Mutating a nanobody against a bacterial thioredoxin-like protein

The target is a bacterial thioredoxin-like fold domain-containing protein: MSKEVWIIGVDPPCPRCALTRQRVERISKEMSVPLNIRHMIYSDLEAQAFAKSLGKETGTAKHVADKTGIHVDWDHVHAVVANPPSRPEDFDEIDGIARQWSPEMDEAIRHCQQKADSVGILMTPILVVDGQVKHHGSVPSLEQLRSWLV

The binder starts as this nanobody, numbered sequentially along the chain: QVQLVESGGGLVQTGDSLRLSCAASGRTSRIVSMGWFRQAPGKERELVAAIESFFEIEYYADFAKGRFTISRDNAKNMLYLRMSSLKPEDTAVYYCAANLKYKPITNREGYGYWGQGTQVTVSS

A model of the two together, with the target as the first chain:
């Protein structure tokens, strides 16, 4: 039986959601039994219903910041996207807006990721494998993804 | 290549409400942010409100705060500006604009695509 994998993000995809999607799709192509992958939007009724069944809601870093009062320097976040200081570990294998991701992008919103659970938010990108949230709020490494998916 | 078409402008009375719409087409998946700008006769074009795609952050100019609401519907590629408590000072041509560059949403320099504009006139 192939695993059921949901990637819950924003539309159109930001660099974080795009990279997560590409990494999962590539891992699936390497497997003898491909993953059953769904790409969902955090505001879709099905995504919201899933989070609610866990006593949570879906959101972005902005939603976490609003709920916690954490200050995020959004101009800095956008500047990092415009000129990524570091390259992803699989840079040569990623396309499009995903190439604008860097560890610094996730670091700039790390406080939101760290507090998301405390305010009941599954923060995008959200990775769900066979009905279980494996990760949310940052782009997982290839090593992490393989440990959950293979 | 993004095309933007505004609608919903018109003549209204002081205190009225009005909703502007902007239909986006073309390479809309590349849009980083969208915004509404306005230009009154003899004045520079100024930012009214903007919304960005990655986190849905909203910006409002001081004159718009509490009176105007920006929103978008990505399924329909629509941007809206709901204006309430309109004043004669709000009389201007309102433009929809799209930013495809990775620049802050308040930075006009990043907005490379513009609609034709829609006139809003608020009478005393």
């Amino acid at each position: 039986m192939s695993k059921e994998v949901w990637i819950i993000g924003v539309d159109p995809p930001c660099p974080r959601c795009a990279l997560t999607r590409q990494r999962v799709e590539r891992i699936s192509k390497e497997m003898s039994v491909p993953l059953n992958i769904r790409h969902m939007i955090y505001s879709d009724l099905e995504a919201q219903a899933f989070a609610k069944s866990l006593g949570k809601e879906t959101g972005t870093a902005k939603h976490v910041a609003d709920k916690t009062g954490i200050h995020v320097d959004w101009d800095h976040v956008h500047a990092v996207v415009a000129n990524p200081p570091s390259r992803p570990e699989d840079f040569d294998e990623i396309d499009g807006i995903a190439r604008q991701w860097s560890p610094e992008m996730d670091e700039a919103i790390r406080h939101c990721q760290q507090k998301a659970d405390s305010v009941g938010i599954l923060m995008t990108p959200i990775l769900v494998v066979d009905g279980q949230v494996k990760h949310h709020g940052s782009v997982p490494s290839l090593e992490q993804l393989r440990s959950w998916l293979v | 290549q993004v095309q933007l078409v505004e609608s919903g402008g018109g003549l209204v009375q002081t205190g009225d409400s009005l909703r502007l719409s902007c239909a986006a087409s073309g390479r809309t998946s590349r849009i980083v942010s969208m915004g509404w700008f306005r230009q009154a006769p003899g004045k520079e074009r100024e930012l009214v409100a903007a919304i960005e795609s990655f986190f849905e952050i909203e910006y409002y100019a001081d004159f718009a705060k509490g009176r105007f609401t920006i929103s978008r519907d990505n399924a329909k590629n629509m941007l809206y500006l709901r204006m309430s408590s309109l004043k004669p000072e709000d009389t201007a041509v309102y433009y929809c604009a799209a930013n495809l560059k990775y620049k802050p949403i308040t930075n006009r320099e990043g907005y490379g695509y513009w609609g034709q504009g829609t006139q809003v006139t608020v009478s005393s």

Every structure and every mutation's effect is inferred by computation, not measured.

Problem: I'm deciding whether to order the S29F/F54V design. Is it predicted to bind better or worse than the starting baseline?

Solution: Far worse, with no reliable pose. In the baseline, CDR1 Ser29 only grazes target Pro12, while CDR2 Phe54 rests against target Cys14, Pro15 and Ile97. Valine may be too short to cover that nonpolar patch, but the mutations' effects cannot be separated.

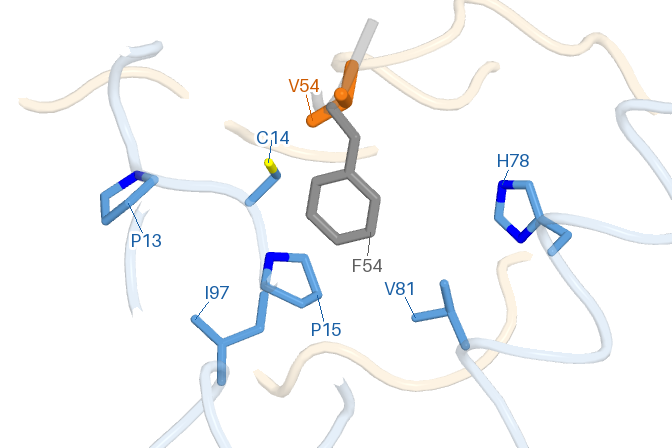
F54V near target Cys14, Pro15 and Ile97, with the old side chain gray, the new one orange and target residues blue. Each close-up shows one of several predicted models, with close polar atoms joined by dashes; only those that persist from model to model count as bonds in the text.

Problem: Does E56M/I57W, in CDR2, weaken the predicted interaction?

Solution: Yes, severely, leaving no credible complex. Binder Glu56 hydrogen-bonds to target Tyr42, and binder Ile57 lies against target Lys62 and Trp74. Methionine gives up the carboxylate and tryptophan adds considerable bulk, so either could be responsible.

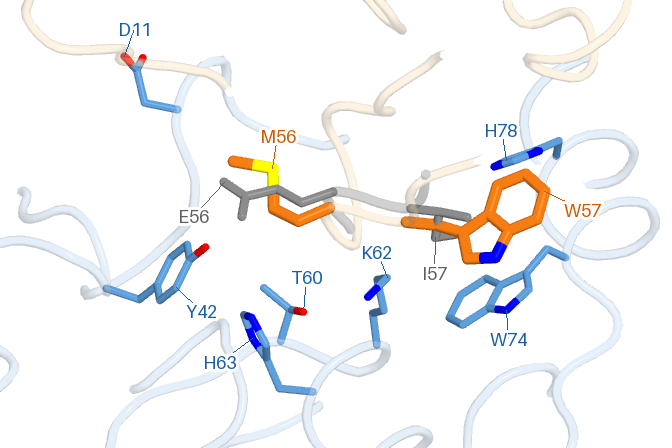
E56M and I57W near target Tyr42, Lys62 and Trp74.

Problem: Characterise the predicted effect of F55Y, in CDR2, on binding.

Solution: Strongly unfavourable, and the pose becomes uncertain. Binder Phe55 sits among target Ala61, Trp74, Val77, Met105 and Ile109, with a backbone hydrogen bond to target Thr60. Tyrosine adds only a hydroxyl, suggesting that this greasy pocket lacks either room or a partner for it.

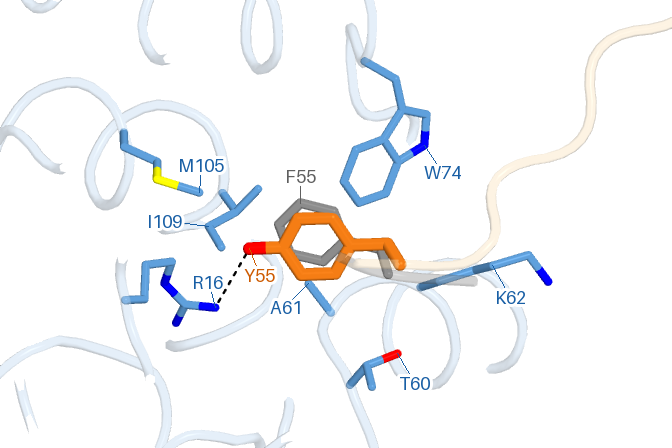
F55Y among target Ala61, Trp74, Met105 and Ile109.

Problem: Sort F54L/E56F by predicted binding: stronger, weaker or no change.

Solution: Much weaker, with no dependable placement. Leucine removes the ring that meets target Cys14, Pro15 and Ile97, and phenylalanine cannot keep the side-chain hydrogen bond to target Tyr42. Either loss might matter.

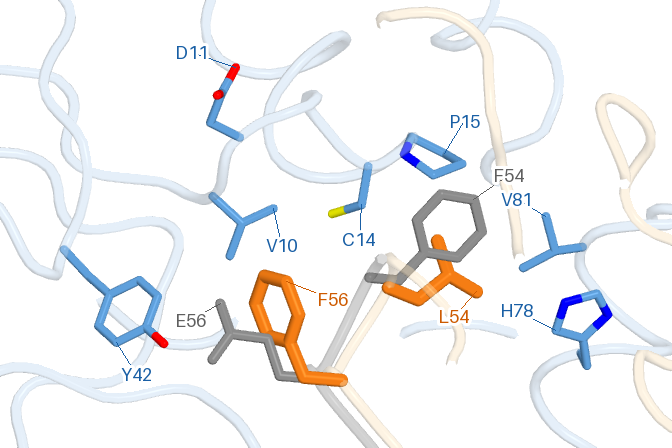
F54L and E56F near target Cys14, Pro15 and Tyr42.

Problem: True or false: F54Y/F55L is expected to cost the nanobody some binding.

Solution: True, a great deal, and no convincing pose remains. Binder position 54 brings a hydroxyl to a nonpolar patch, while position 55 loses the ring beside target Trp74. Both are plausible causes, and neither is isolated.

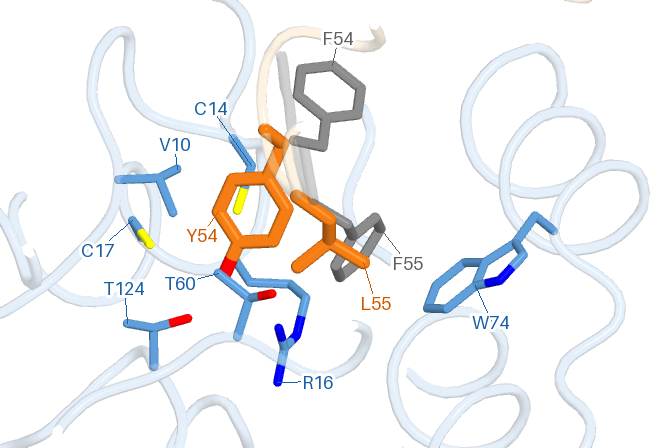
F54Y and F55L, laid onto the baseline pose, near target Cys14, Thr60 and Trp74.

Problem: Could you tell me whether S53W, in CDR2, loses or gains predicted affinity?

Solution: It loses affinity. Tryptophan touches target Pro12 as serine does, but binder Phe55 loses its hydrogen bond to target Thr60 and its contact with target Val77, and binder Glu56 stops packing against target Tyr42. The large ring probably displaces the loop, outweighing new contacts from binder Tyr59 and Asn74.

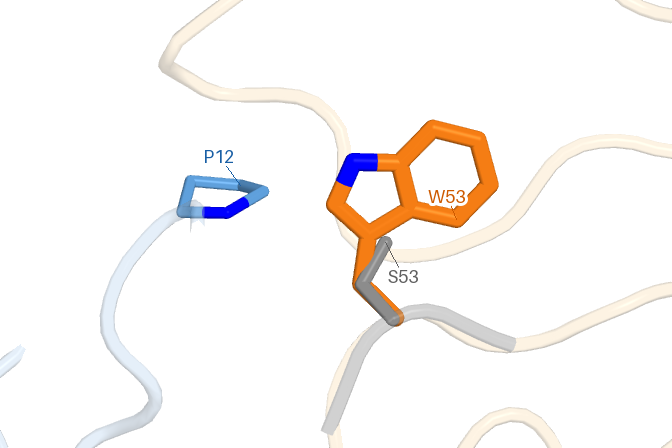
S53W beside target Pro12.

Problem: Should F54V/P104L bind better or worse than the baseline?

Solution: Worse, by prediction. Binder Val54 keeps target Cys14 but misses Pro15 and Ile97. In CDR3, Pro104 brushes target Asp75 and His78, whereas leucine makes no lasting contact. A new hydrogen bond from binder Tyr59 to target His78 does not compensate. Reduced coverage at 54 is a likely contributor, though not tested alone.

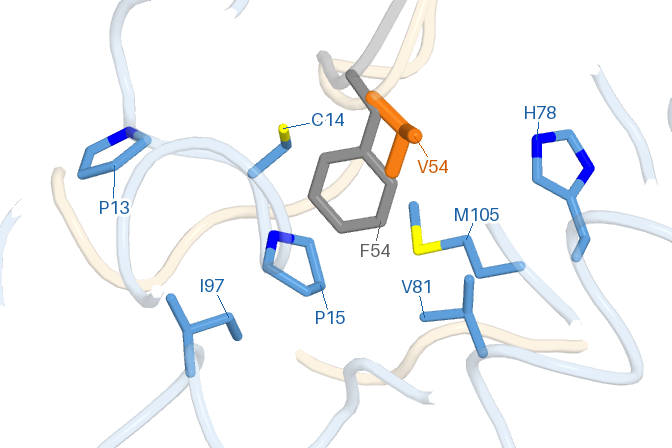
F54V near target Cys14, Pro15 and Ile97.

Problem: Does Y102V, in CDR3, weaken the modelled interaction?

Solution: No, it is essentially unaffected. Valine keeps tyrosine's contacts with target Val81 and Ala82 while giving up Ile97 and Gln100, so that extra reach appears dispensable. The baseline retains Tyr102.

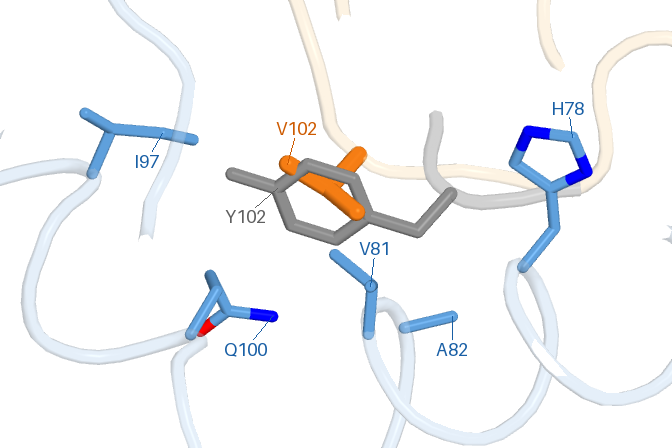
Y102V near target Val81, Ala82, Ile97 and Gln100.

Problem: What is the predicted effect of I57Y on binding?

Solution: Favourable: binding improves. Isoleucine touches target Lys62 and Trp74, while tyrosine here touches only Trp74, and neighbouring binder Phe55 now also packs against target Thr60. An aromatic partner may suit the tryptophan better and help seat the loop. I57Y joins the baseline.

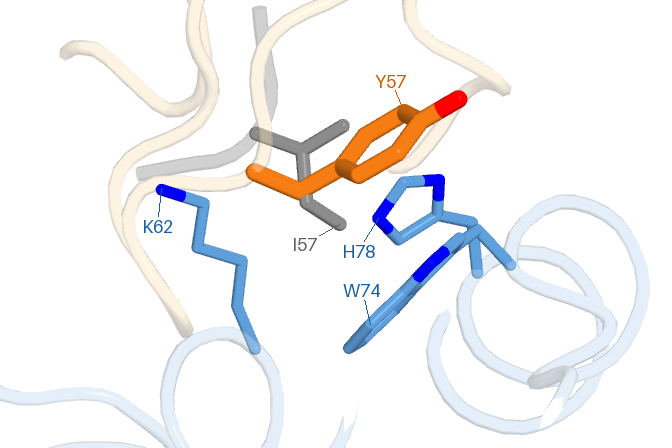
I57Y near target Lys62 and Trp74.

Problem: Which bin does E56W fall into: predicted stronger, weaker or unchanged?

Solution: Far weaker, without a trustworthy pose. Binder Glu56 both packs against target Tyr42 and hydrogen-bonds to it. Tryptophan offers more surface but cannot accept that bond as a carboxylate does, suggesting that the site prefers a compact polar partner.

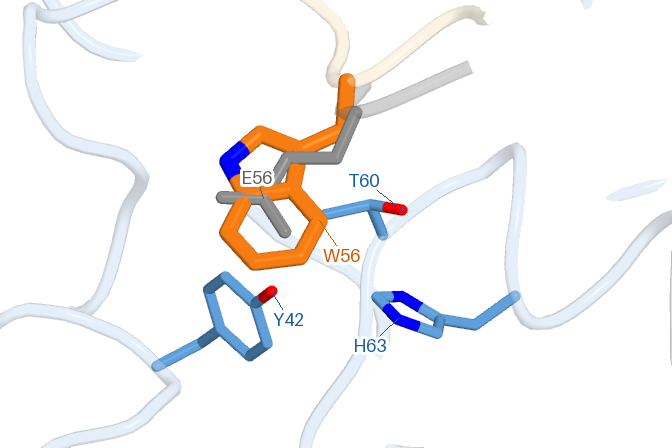
E56W near target Tyr42, Thr60 and His63.

Problem: True or false: V32F, in CDR1, would reduce predicted binding.

Solution: False; it gains binding. Valine makes no steady contact, whereas phenylalanine reaches target His78. This ring-to-ring packing apparently outweighs losing the hydrogen bond from binder Glu52 to that histidine and the contact of binder Phe54 with target Ile97. V32F is carried forward.

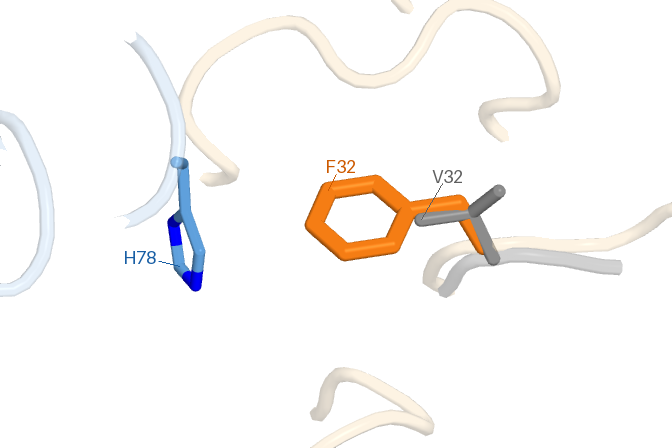
V32F beside target His78.

Problem: I'd be thankful to know whether F32K/F54K loses or gains predicted affinity.

Solution: It loses heavily, and the nanobody cannot be placed with confidence. Binder Phe32 covers target His78, and binder Phe54 now covers target Cys14, Pro15 and Val81. Flexible, charged lysines are probably poor substitutes for these rings, though their separate costs are unknown.

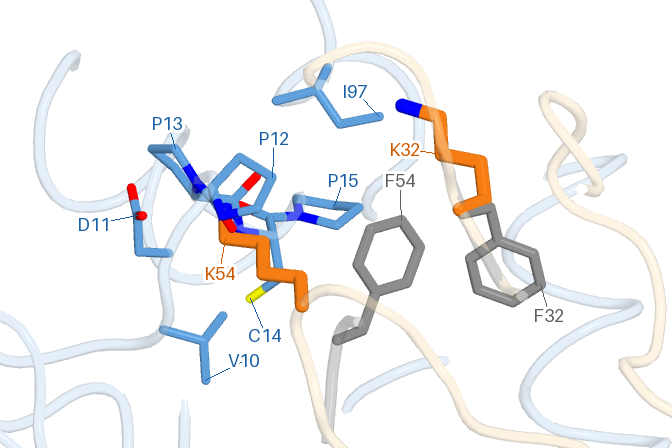
F32K and F54K, laid onto the baseline pose, near target Pro12, Cys14 and Pro15.

Problem: If I order I105Y, a CDR3 mutation, should I expect better or worse binding?

Solution: Much worse, by prediction. Both side chains pack against target His78, and the only contact lost is between binder Pro104 and target Asp75. The larger ring may shift CDR3, but the contacts do not explain so steep a drop.

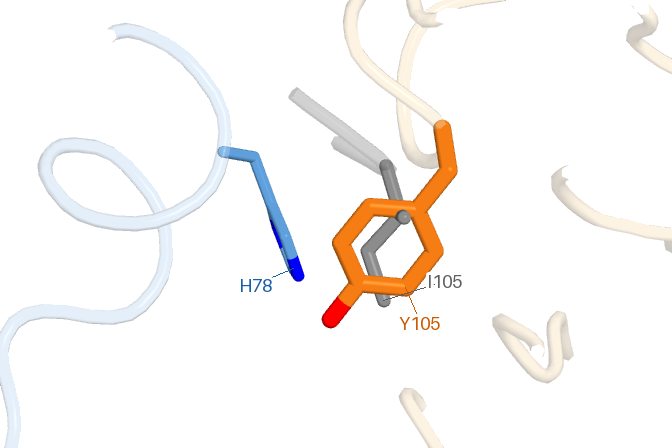
I105Y beside target His78.

Problem: Does F32K/E56G loosen the predicted interaction?

Solution: Yes, drastically, and no reliable pose emerges. Lysine replaces the ring on target His78, while glycine removes the side chain bonded to target Tyr42 and may make CDR2 floppier. The blame cannot be apportioned.

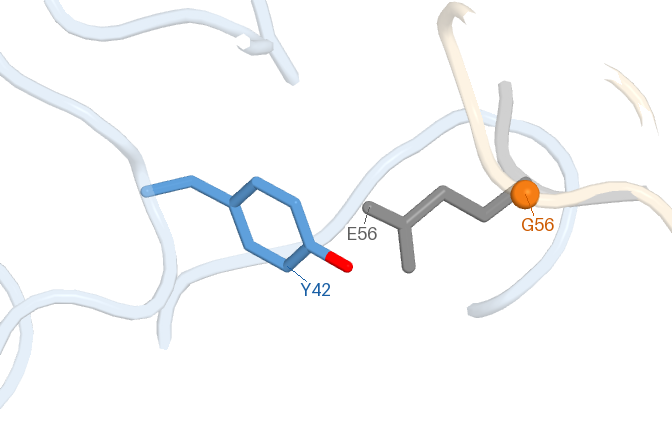
E56G, laid onto the baseline pose, beside target Tyr42.

Problem: Characterise the effect of E56D/I105L on computed binding.

Solution: Favourable: it strengthens. Binder Asp56 preserves the hydrogen bond and packing with target Tyr42, and binder Leu105 stays against target His78. Framework Arg72 gains a hydrogen bond to the backbone of target Asp11, while binder Tyr102 loses touch with target Ile97. These conservative mutations may refine the fit, though neither earns the credit alone. Both enter the baseline.

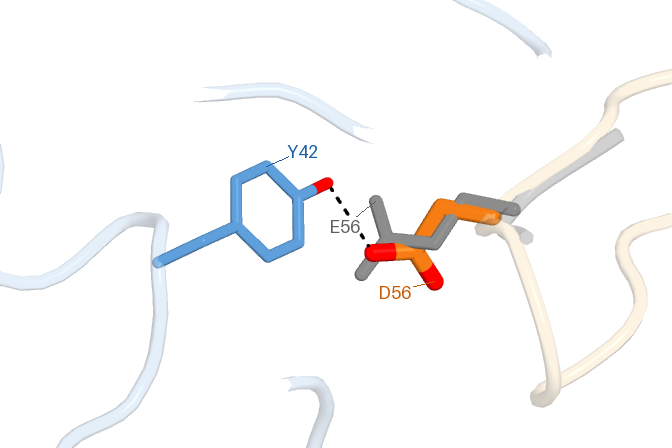
E56D beside target Tyr42.

Problem: Classify F32Y as a predicted stronger binder, weaker binder or no change.

Solution: A much weaker binder. Tyrosine only skims target His78, where phenylalanine packs, and binder Glu52 also stops packing there, although binder Tyr102 regains target Ile97. The hydroxyl seems to disrupt the close fit around the histidine.

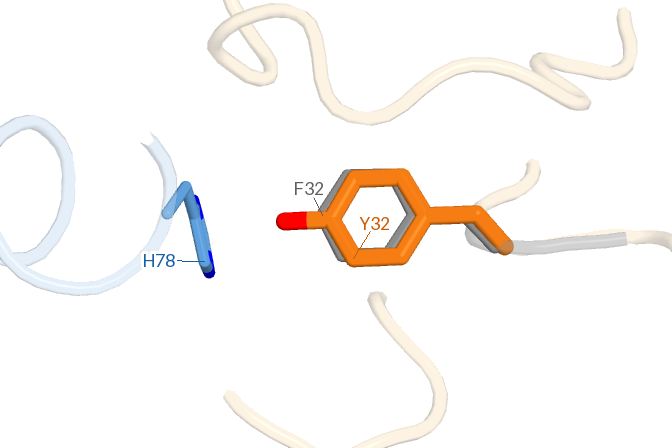
F32Y beside target His78.

Problem: True or false: F32V/Y57L would sacrifice some predicted binding.

Solution: True, much of it. Binder Val32 no longer holds contact with target His78. Binder Leu57 touches target Lys62 and Trp74, as Tyr57 does in the current baseline, and binder Ser53 gains a contact with target Pro12. The drop fits the removal of two rings that each helped when introduced singly, though their shares here are unknown.

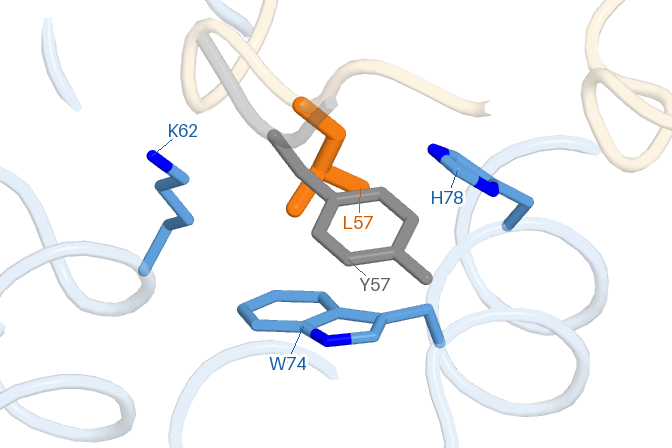
Y57L near target Lys62 and Trp74.

The best design overall carries V32F, E56D, I57Y and I105L, has a confidently modelled interface and is predicted to bind far better than the start: QVQLVESGGGLVQTGDSLRLSCAASGRTSRIFSMGWFRQAPGKERELVAAIESFFDYEYYADFAKGRFTISRDNAKNMLYLRMSSLKPEDTAVYYCAANLKYKPLTNREGYGYWGQGTQVTVSS

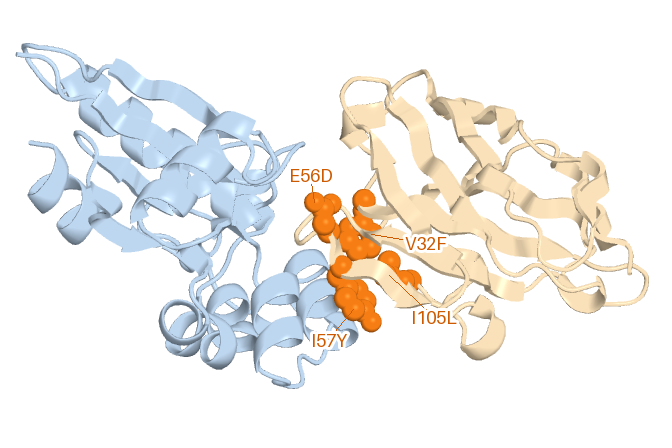
The final complex, with the target pale blue, the binder pale orange and side chains that differ from the start as orange spheres.

The predictions favour an interface built around CDR2. Binder Phe55 fills the hydrophobic pocket formed by target Ala61, Trp74, Val77, Met105 and Ile109, and binder Phe54 covers target Cys14, Pro15 and Val81, although position 54 is only ever mutated alongside another. Position 56 does best with an acidic side chain bonded to target Tyr42, and position 57 with tyrosine against target Trp74.

Around target His78, they favour phenylalanine at binder position 32 and an aliphatic side chain at 105, with binder Glu52 supplying a hydrogen bond in the final model. Framework Arg72 and Asn74 bond to target Asp11, but their importance is untested. Binder position 102 tolerates either tyrosine or valine.

The mutations to avoid, on these predictions, are tyrosine at binder positions 32, 55 and 105 and tryptophan at 53 and 56. Every design that replaces Phe54 or removes the acid at 56 also fares worse.